The nanobody in this study covered a patch of a SnoaL-like domain-containing protein made up of a helical stretch, the loops around it and nearby strand residues. This surface mixed nonpolar side chains with exposed backbone and a few acidic groups. All structures and effects on binding described here were inferred by computation, not observed.

Target sequence: MSNKEIVVKAMKEFFVDRDHNAIEKYWQENYIQHNPGMIDGHPGLRDILKNSIDSGFKWEPGIFVESGDLVIAHSEVHGWGPNPLIVVDIFRFEDGKIAEHWDVVQEEVPASKTASGNSMTSFNRKGSDK

Starting nanobody: QVQLQESGGGLVQPGGSLRLSCAASGDFSSIKTVGWYRQAPGHQRELVAVKFRGGGAHYTESVKGRFTISRDNARKMVYLQMNSLKPEDTAVYYCNANEFYFPYLTNSPYSYWGQGTQVTVSS

Structure prediction before any mutation:
Amino acid sequence: MSNKEIVVKAMKEFFVDRDHNAIEKYWQENYIQHNPGMIDGHPGLRDILKNSIDSGFKWEPGIFVESGDLVIAHSEVHGWGPNPLIVVDIFRFEDGKIAEHWDVVQEEVPASKTASGNSMTSFNRKGSDK
Amino acid sequence: QVQLQESGGGLVQPGGSLRLSCAASGDFSSIKTVGWYRQAPGHQRELVAVKFRGGGAHYTESVKGRFTISRDNARKMVYLQMNSLKPEDTAVYYCNANEFYFPYLTNSPYSYWGQGTQVTVSS
């Protein structure tokens, strides 16, 4: 199973299924977290699941880059706000598990309001061609 | 930074209603998500309702249709209207405010908590 395939399974099992077993299955116990709203390790992930409710979460990745131990995903995320978020996630792997995570998060601007008229991502996005 | 203070808790009979209020002070305009949590004796604190700035509200299944979360940005207030109350709703209710959308984190320096207000539903 490639590191990209692990990311896809982890995102589904953790966020969509809200399966606590995903934590030990896909993340190193002491993985390093760089999102400014999160803490390191499994405690941060348990905190997310403890506090989560079904808000219509959907993760729609479009672009992946794999290089060595790194996986980068550029995606659209629904359910974490009134509008979609555009997210770049960076995962570093050790021994088949996520060892380190960074992200960059931006609120989506609809294509009708971008300077170019291009969407911030066109993969599976609704209403992007206006 | 935001400071939160809850009010409006109390004793009510089953089937009754209460409205919880949460007054915020500080930079409420930076808050993307507001919520209510509750903790019954001997239980872990649980999320009851969440509302995004400019948008939708989401509820835990046991309160859907009975509880309504609302936010008044001009007055810096968060409310929880609780109707058709049941003994199972007895808990300390906590107001929460976050500078981030999901995920909600209790350990984040960008997540703020009130001190709680007791709701007791007794038959």
């Amino acid at each position: 199973m490639s590191n990209k395939e692990i990311v896809v399974k982890a995102m589904k099992e953790f966020f969509v299924d809200r399966d606590h077993n995903a934590i030990e299955k896909y993340w190193q116990e002491n993985y390093i977290q760089h999102n400014p709203g999160m803490i390191d390790g499994h405690p941060g992930l348990r905190d997310i699941l403890k506090n989560s409710i079904d808000s219509g979460f959907k993760w729609e990745p479009g672009i992946f880059v794999e290089s060595g131990d790194l996986v980068i995903a550029h995606s659209e995320v629904h359910g974490w706000g009134p509008n979609p978020l555009i997210v770049v996630d960076i995962f570093r792997f050790e021994d088949g598990k996520i060892a380190e995570h960074w992200d960059v998060v931006q609120e989506e601007v609809p294509a009708s309001k971008t300077a170019s008229g291009n969407s911030m991502t066109s993969f599976n996005r609704k209403g992007s061609d206006k | 930074q935001v400071q939160l203070q809850e009010s409006g808790g109390g004793l009510v009979q089953p089937g009754g209603s209460l409205r919880l209020s949460c007054a915020a002070s500080g930079d409420f305009s930076s808050i993307k998500t507001v919520g209510w949590y509750r903790q019954a004796p001997g239980h872990q604190r649980e999320l009851v309702a969440v509302k995004f700035r400019g948008g939708g509200a989401h509820y835990t299944e046991s309160v859907k249709g009975r509880f309504t979360i609302s936010r008044d940005n001009a007055r810096k207030m968060v409310y929880l209207q609780m109707n058709s109350l049941k003994p199972e709703d007895t808990a300390v209710y906590y107001c929460n405010a976050n500078e981030f959308y999901f995920p909600y984190l209790t350990n984040s320096p960008y997540s703020y908590w009130g001190q709680g207000t007791q709701v007791t539903v007794s038959s």

Residues are numbered sequentially along each chain, without an antibody numbering scheme. Every mutation was in the binder, and each candidate was compared with the parent sequence, the best design up to that point.

## Candidate 1: L105M+T106N

In CDR3, L105 packed against target G37, M38, D47 and I48, while T106 hydrogen-bonded to target D47 and touched N51. L105M+T106N probably impaired binding severely, according to the prediction. No reliable pose emerged. A more flexible side chain and a changed hydrogen-bonding group could each have been responsible.

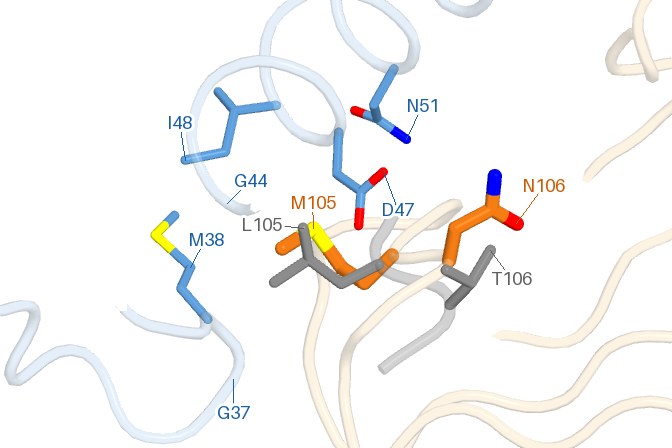
L105M+T106N near target M38, D47 and I48, with old side chains gray, new ones orange and target residues blue. Each close-up shows one of several predicted models, with close polar atoms joined by dashes; the text goes by what most predictions agree on, which may be fewer bonds.

## Candidate 2: F52Y+Y104G

F52 in CDR2 lay against target W80, G81 and P82, and Y104 in CDR3 only grazed target D47, I48 and N51. Carrying F52Y+Y104G, the binder was predicted to bind better, and it became the parent sequence.

Y52 retained target G81 and P82, while G104 made no lasting contact. The pose shifted: the backbone of binder R45 hydrogen-bonded to target K50, binder L47 met target D54, and binder Y101 traded target G81 for L85. Binder L47 and H58 left target I53. Removing a bulky, little-used ring may have let CDR3 settle, but neither mutation was tested alone.

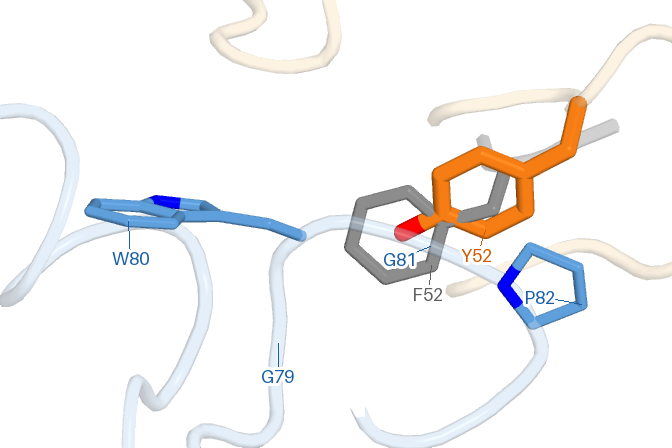
F52Y beside target W80, G81 and P82.

## Candidate 3: Y101K

Y101 in CDR3 rested on target W80 and L85. Predicted binding after Y101K was sharply reduced, and the binder could not be placed with confidence. Lysine presumably made a poor substitute for a broad ring on these nonpolar side chains.

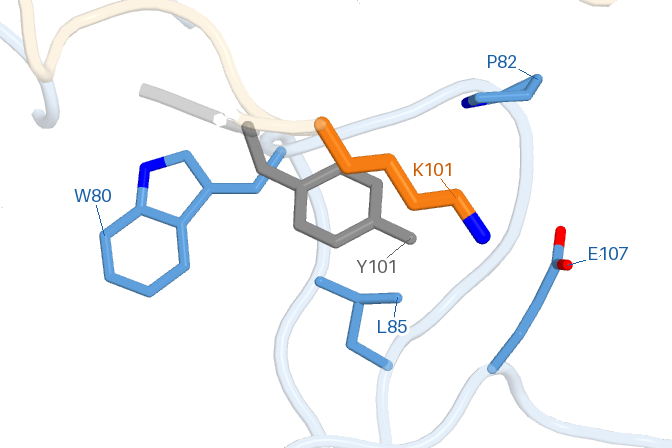
Y101K, overlaid on the parent's pose, near target W80, L85 and E107.

## Candidate 4: L105I

L105 now packed against target D47, I48 and N51. Our model estimated that L105I greatly diminished binding, leaving no dependable pose. Isoleucine is as large and greasy as leucine but branches closer to the backbone, which suggested that shape mattered here.

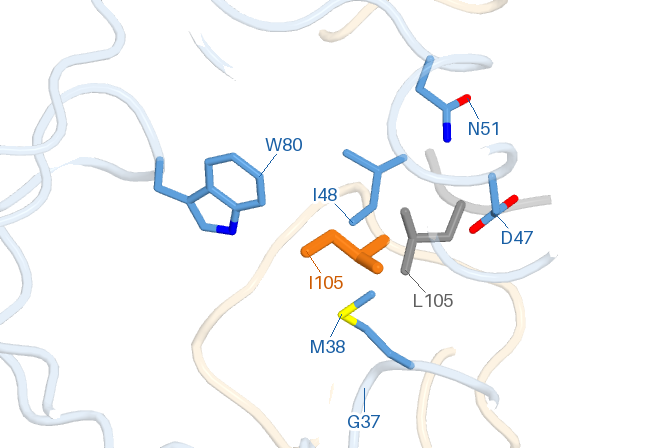
L105I among target D47, I48 and N51.

## Candidate 5: Y101V+S108I

Y101 covered target W80 and L85, and S108, also in CDR3, hydrogen-bonded to the backbone of target G37. Once Y101V+S108I was introduced, the modelled interaction weakened drastically and its geometry became uncertain. Valine has less reach than tyrosine and isoleucine lacks serine's hydroxyl, so either loss might have sufficed.

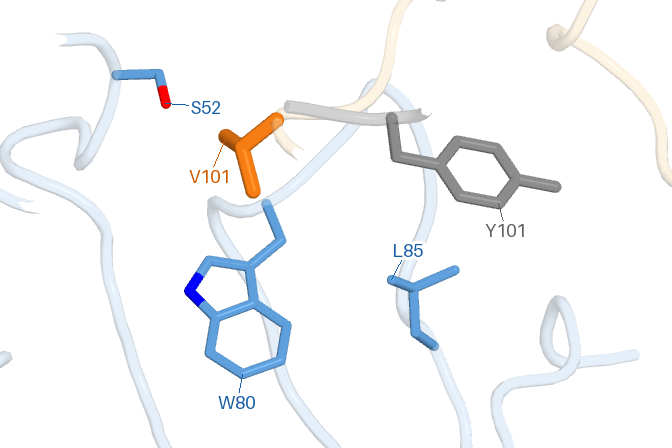
Y101V near target W80 and L85.

## Candidate 6: P103L+L105F

The backbone of P103 in CDR3 hydrogen-bonded to target N51, which L105 also touched, along with target D47 and I48. The P103L+L105F variant was predicted to bind far less strongly than the parent sequence, with no convincing pose. Losing proline may have loosened the loop, or phenylalanine may have been too bulky for leucine's site.

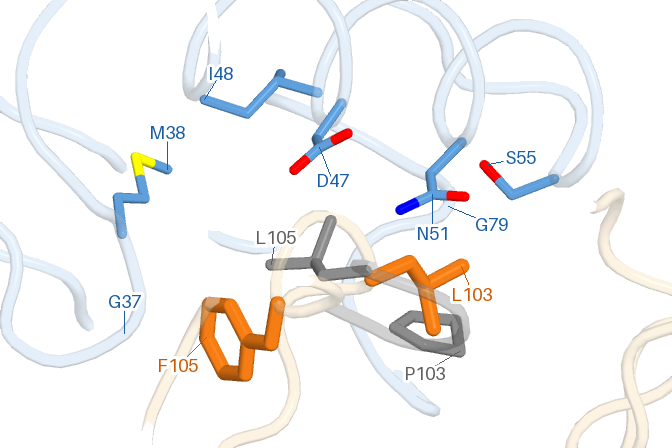
P103L+L105F near target D47, I48 and N51.

## Candidate 7: Y52I+F102V

Y52 lay on target G81 and P82, while F102 in CDR3 spanned target N35, G37, I48 and W80. Y52I+F102V probably impaired binding heavily in the model, which settled on no clear complex. Two flat rings had given way to smaller, branched side chains, plausibly leaving gaps at one or both sites.

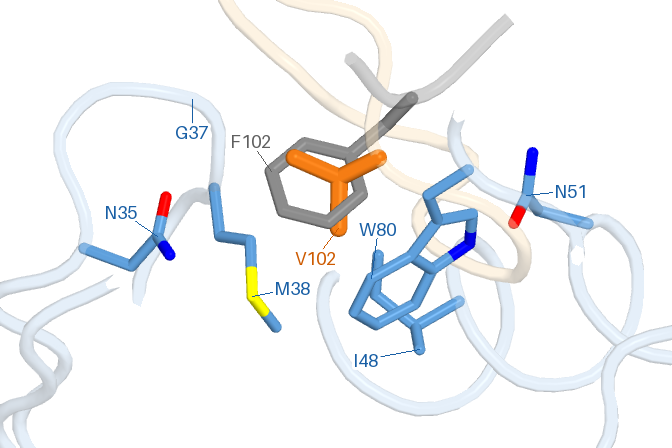
F102V, overlaid on the parent's pose, near target N35, I48 and W80.

## Candidate 8: F100I

F100 in CDR3 packed on target P36 and G37. Carrying F100I, the binder fell far below the parent sequence in predicted binding and lacked a trustworthy pose. Aromatic faces stack well on proline and on the exposed backbone of glycine, an arrangement that isoleucine probably could not reproduce.

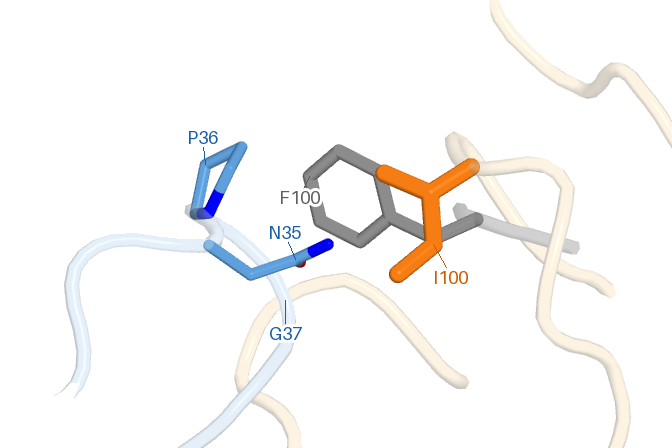
F100I beside target P36 and G37.

## Candidate 9: N107D

N107 in CDR3 touched target I39 and D47, hydrogen-bonding to the backbone of target P43 and, through its own backbone, to D47. Computed binding after N107D was much reduced, and no firm pose was found. Aspartate keeps asparagine's shape but loses its side-chain donor, and its charge was probably repelled by target D47.

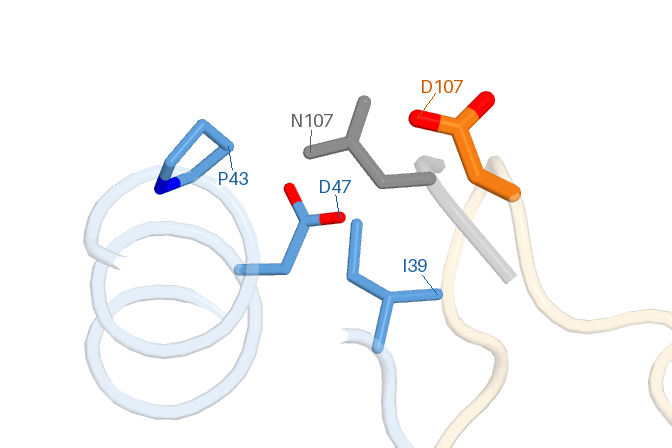
N107D near target I39, P43 and D47.

## Candidate 10: L105K

L105 sat against target D47, I48 and N51. Our model estimated that L105K diminished binding steeply, and the binder's position was unresolved. Although lysine could in principle pair with target D47, leucine's compact, nonpolar fit seemed to matter more.

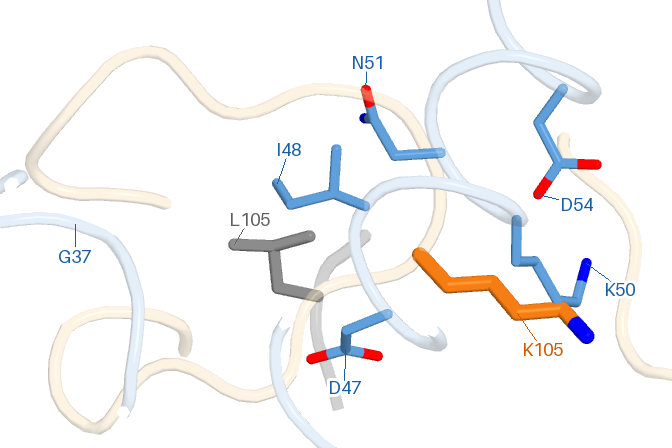
L105K, overlaid on the parent's pose, near target D47, I48 and N51.

## Candidate 11: R53K+G56A

Neither R53 nor G56, both in the binder's CDR2, touched the target consistently. Once R53K+G56A was introduced, the predicted interaction strengthened, and this became the parent sequence. K53 still had no regular partner, and A56 merely brushed target P82. These contacts did not explain the gain.

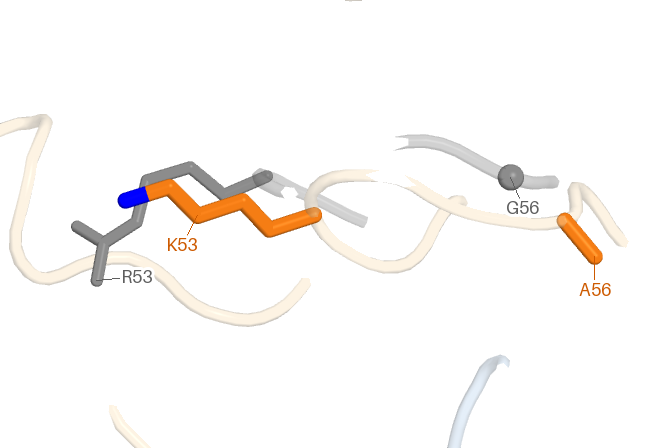
R53K+G56A, with no target residue close enough to be drawn.

## Candidate 12: Y101K

In the updated parent sequence, Y101 packed on target L85 and V105. The Y101K variant was expected to bind much less strongly than its parent, again without a credible pose. The ring's neighbors had partly changed but were still nonpolar, and apparently no better suited to lysine.

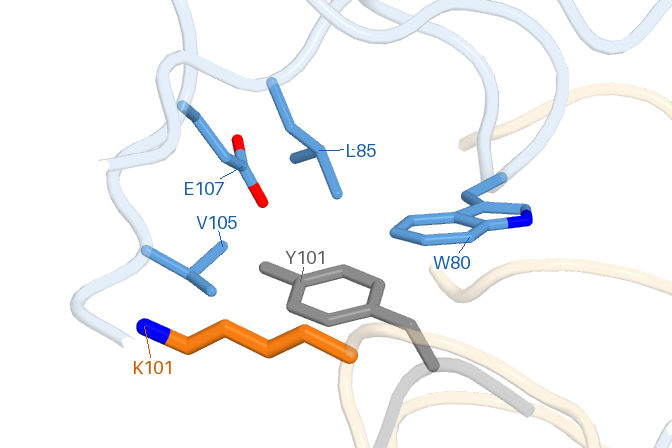
Y101K, overlaid on the parent's pose, near target L85, V105 and E107.

## Candidate 13: S108D+Y110Q

S108 hydrogen-bonded to the backbone of target G37, and Y110 in CDR3 skimmed target P36. S108D+Y110Q probably impaired binding badly, as computed, and yielded no well-defined complex. Aspartate cannot normally donate a hydrogen bond as serine does, a possible cause, although Y110Q may have contributed.

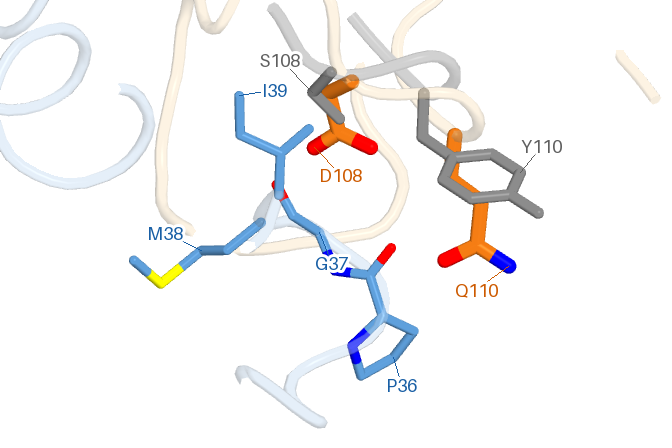
S108D+Y110Q near target P36, G37 and I39.

## Candidate 14: Y52F+Y110L

Y52 packed on target W80, G81 and P82, while Y110 barely reached target P36. Carrying Y52F+Y110L, the binder was about unchanged in predicted binding, so the parent sequence was kept.

F52 held target W80 and G81, and L110 packed on target P36. Binder Y101 gained target E107, and the backbone of G104 bonded to target N51. However, binder F100 lost target P36, F102 lost target I48, and N107 lost its bond to target P43. Gains and losses may have cancelled.

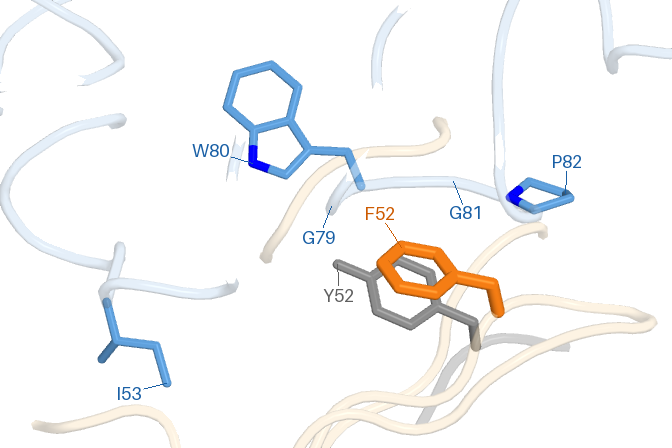
Y52F beside target W80, G81 and P82.

## Candidate 15: N107T

N107 lay against target I39 and D47, with hydrogen bonds to D47 and the backbone of target P43. Predicted binding after N107T was greatly improved, making this the parent sequence.

T107 gave up the bond to target P43 but kept the packing and the backbone bond to target D47, and added a second bond to that aspartate. Threonine likely suited the site by offering a hydroxyl to the carboxylate and a methyl group for packing near target I39.

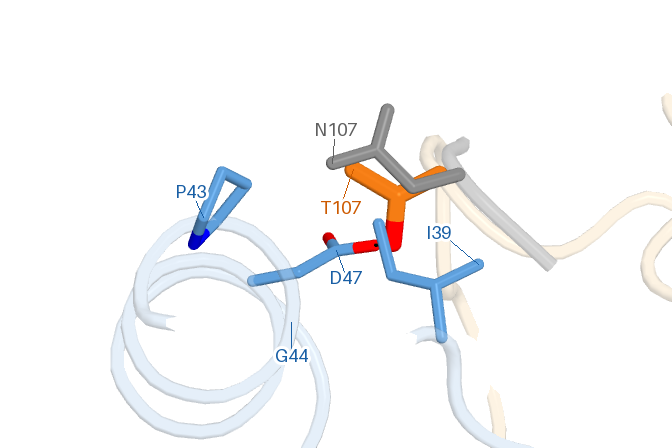
N107T near target I39, P43 and D47.

## Candidate 16: Y101D

Y101 packed on target L85 and V105 and now hydrogen-bonded to target E107. Our model estimated that Y101D diminished binding dramatically, with no reliable placement of the binder. As with lysine and valine, the missing ring was a likely cause, perhaps compounded by repulsion from target E107.

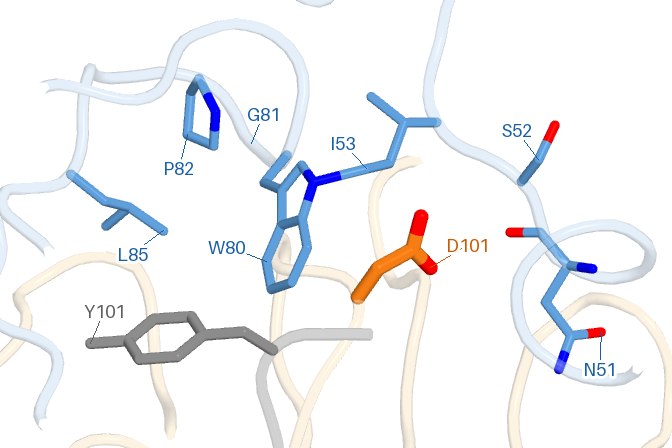
Y101D near target W80, P82 and L85.

## Candidate 17: G104R+P109S

In CDR3, G104 lightly touched target D47 and N51, and P109 grazed target I39. Once G104R+P109S was introduced, the computed interaction weakened greatly and the pose became doubtful. Such faint contacts explained little, but glycine permits unusual turns and proline restricts motion, so the loop's shape may have suffered.

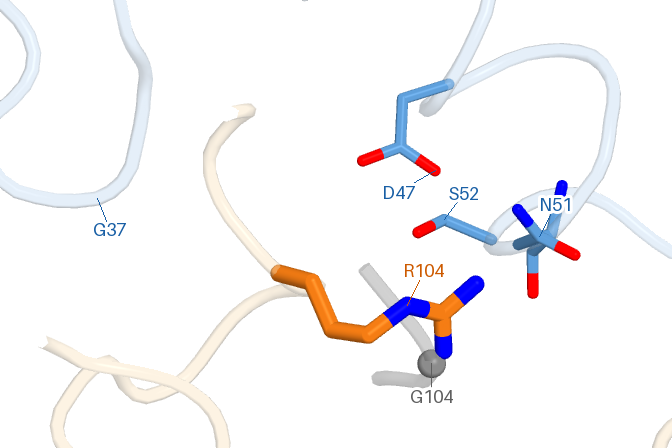
G104R, overlaid on the parent's pose, near target D47, N51 and S52.

## Candidate 18: Y52H+T107S

Y52 packed on target W80, G81 and P82 and hydrogen-bonded to the backbone of target G79 and G81. T107 touched target I39 and both packed against and bonded to target D47. The Y52H+T107S variant was predicted to bind far less strongly than the parent sequence.

H52 kept the packing without the hydrogen bonds, whereas S107 kept the bonds without the packing. As the pose shifted, binder Y37 met target N51, and binder L47 met target S52 and I53. Meanwhile, binder Y101, F102 and P103 lost contacts with target V105, M38 and S52, respectively. Threonine's methyl group may have mattered, but its loss could not be separated from Y52H.

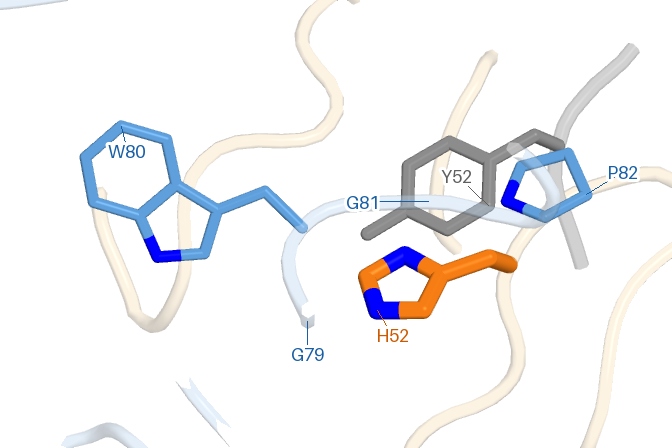
Y52H beside target G79, W80, G81 and P82.

## What the predictions favored

The best design was candidate 15, carrying F52Y+R53K+G56A+Y104G+N107T. It had a confidently modelled interface and was predicted to bind far better than the starting nanobody.

Final sequence: QVQLQESGGGLVQPGGSLRLSCAASGDFSSIKTVGWYRQAPGHQRELVAVKYKGGAAHYTESVKGRFTISRDNARKMVYLQMNSLKPEDTAVYYCNANEFYFPGLTTSPYSYWGQGTQVTVSS

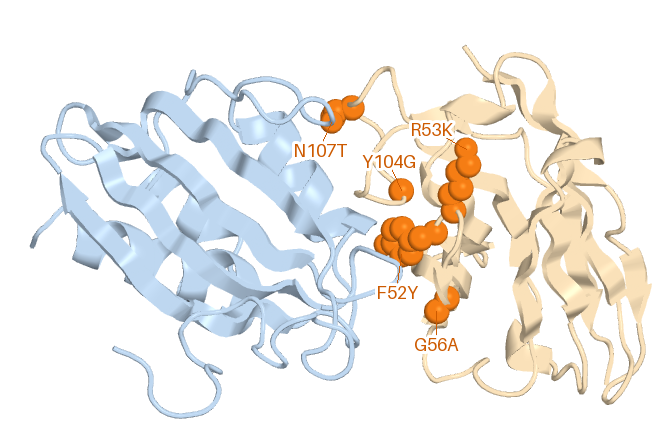
The final complex, with the target pale blue, the binder pale orange and side chains that differ from the start as orange spheres.

The predictions favored an interface carried by CDR3, with three aromatic rings: F100 on target P36 and G37, Y101 on target L85 and V105 with a hydrogen bond to E107, and F102 among target N35, M38, I48 and W80. Position 105 suited leucine against target D47 and I48, where even isoleucine fared poorly.

Small hydroxyl-bearing residues supplied much of the polar contact, with T106 and T107 bonding to target D47 and S108 to the backbone of target G37. N107T was the only gain traced to a single mutation. In CDR2, position 52 suited tyrosine, or phenylalanine in one paired test, against the target loop around W80. Evidence for F102, T106, S108 and the loop-shaping P103, G104 and P109 likewise came only from paired changes.

The changes to avoid, by these predictions, were removing the rings at 100 or 101, reshaping L105, placing a charge at 101 or 105, and adding an acid beside target D47.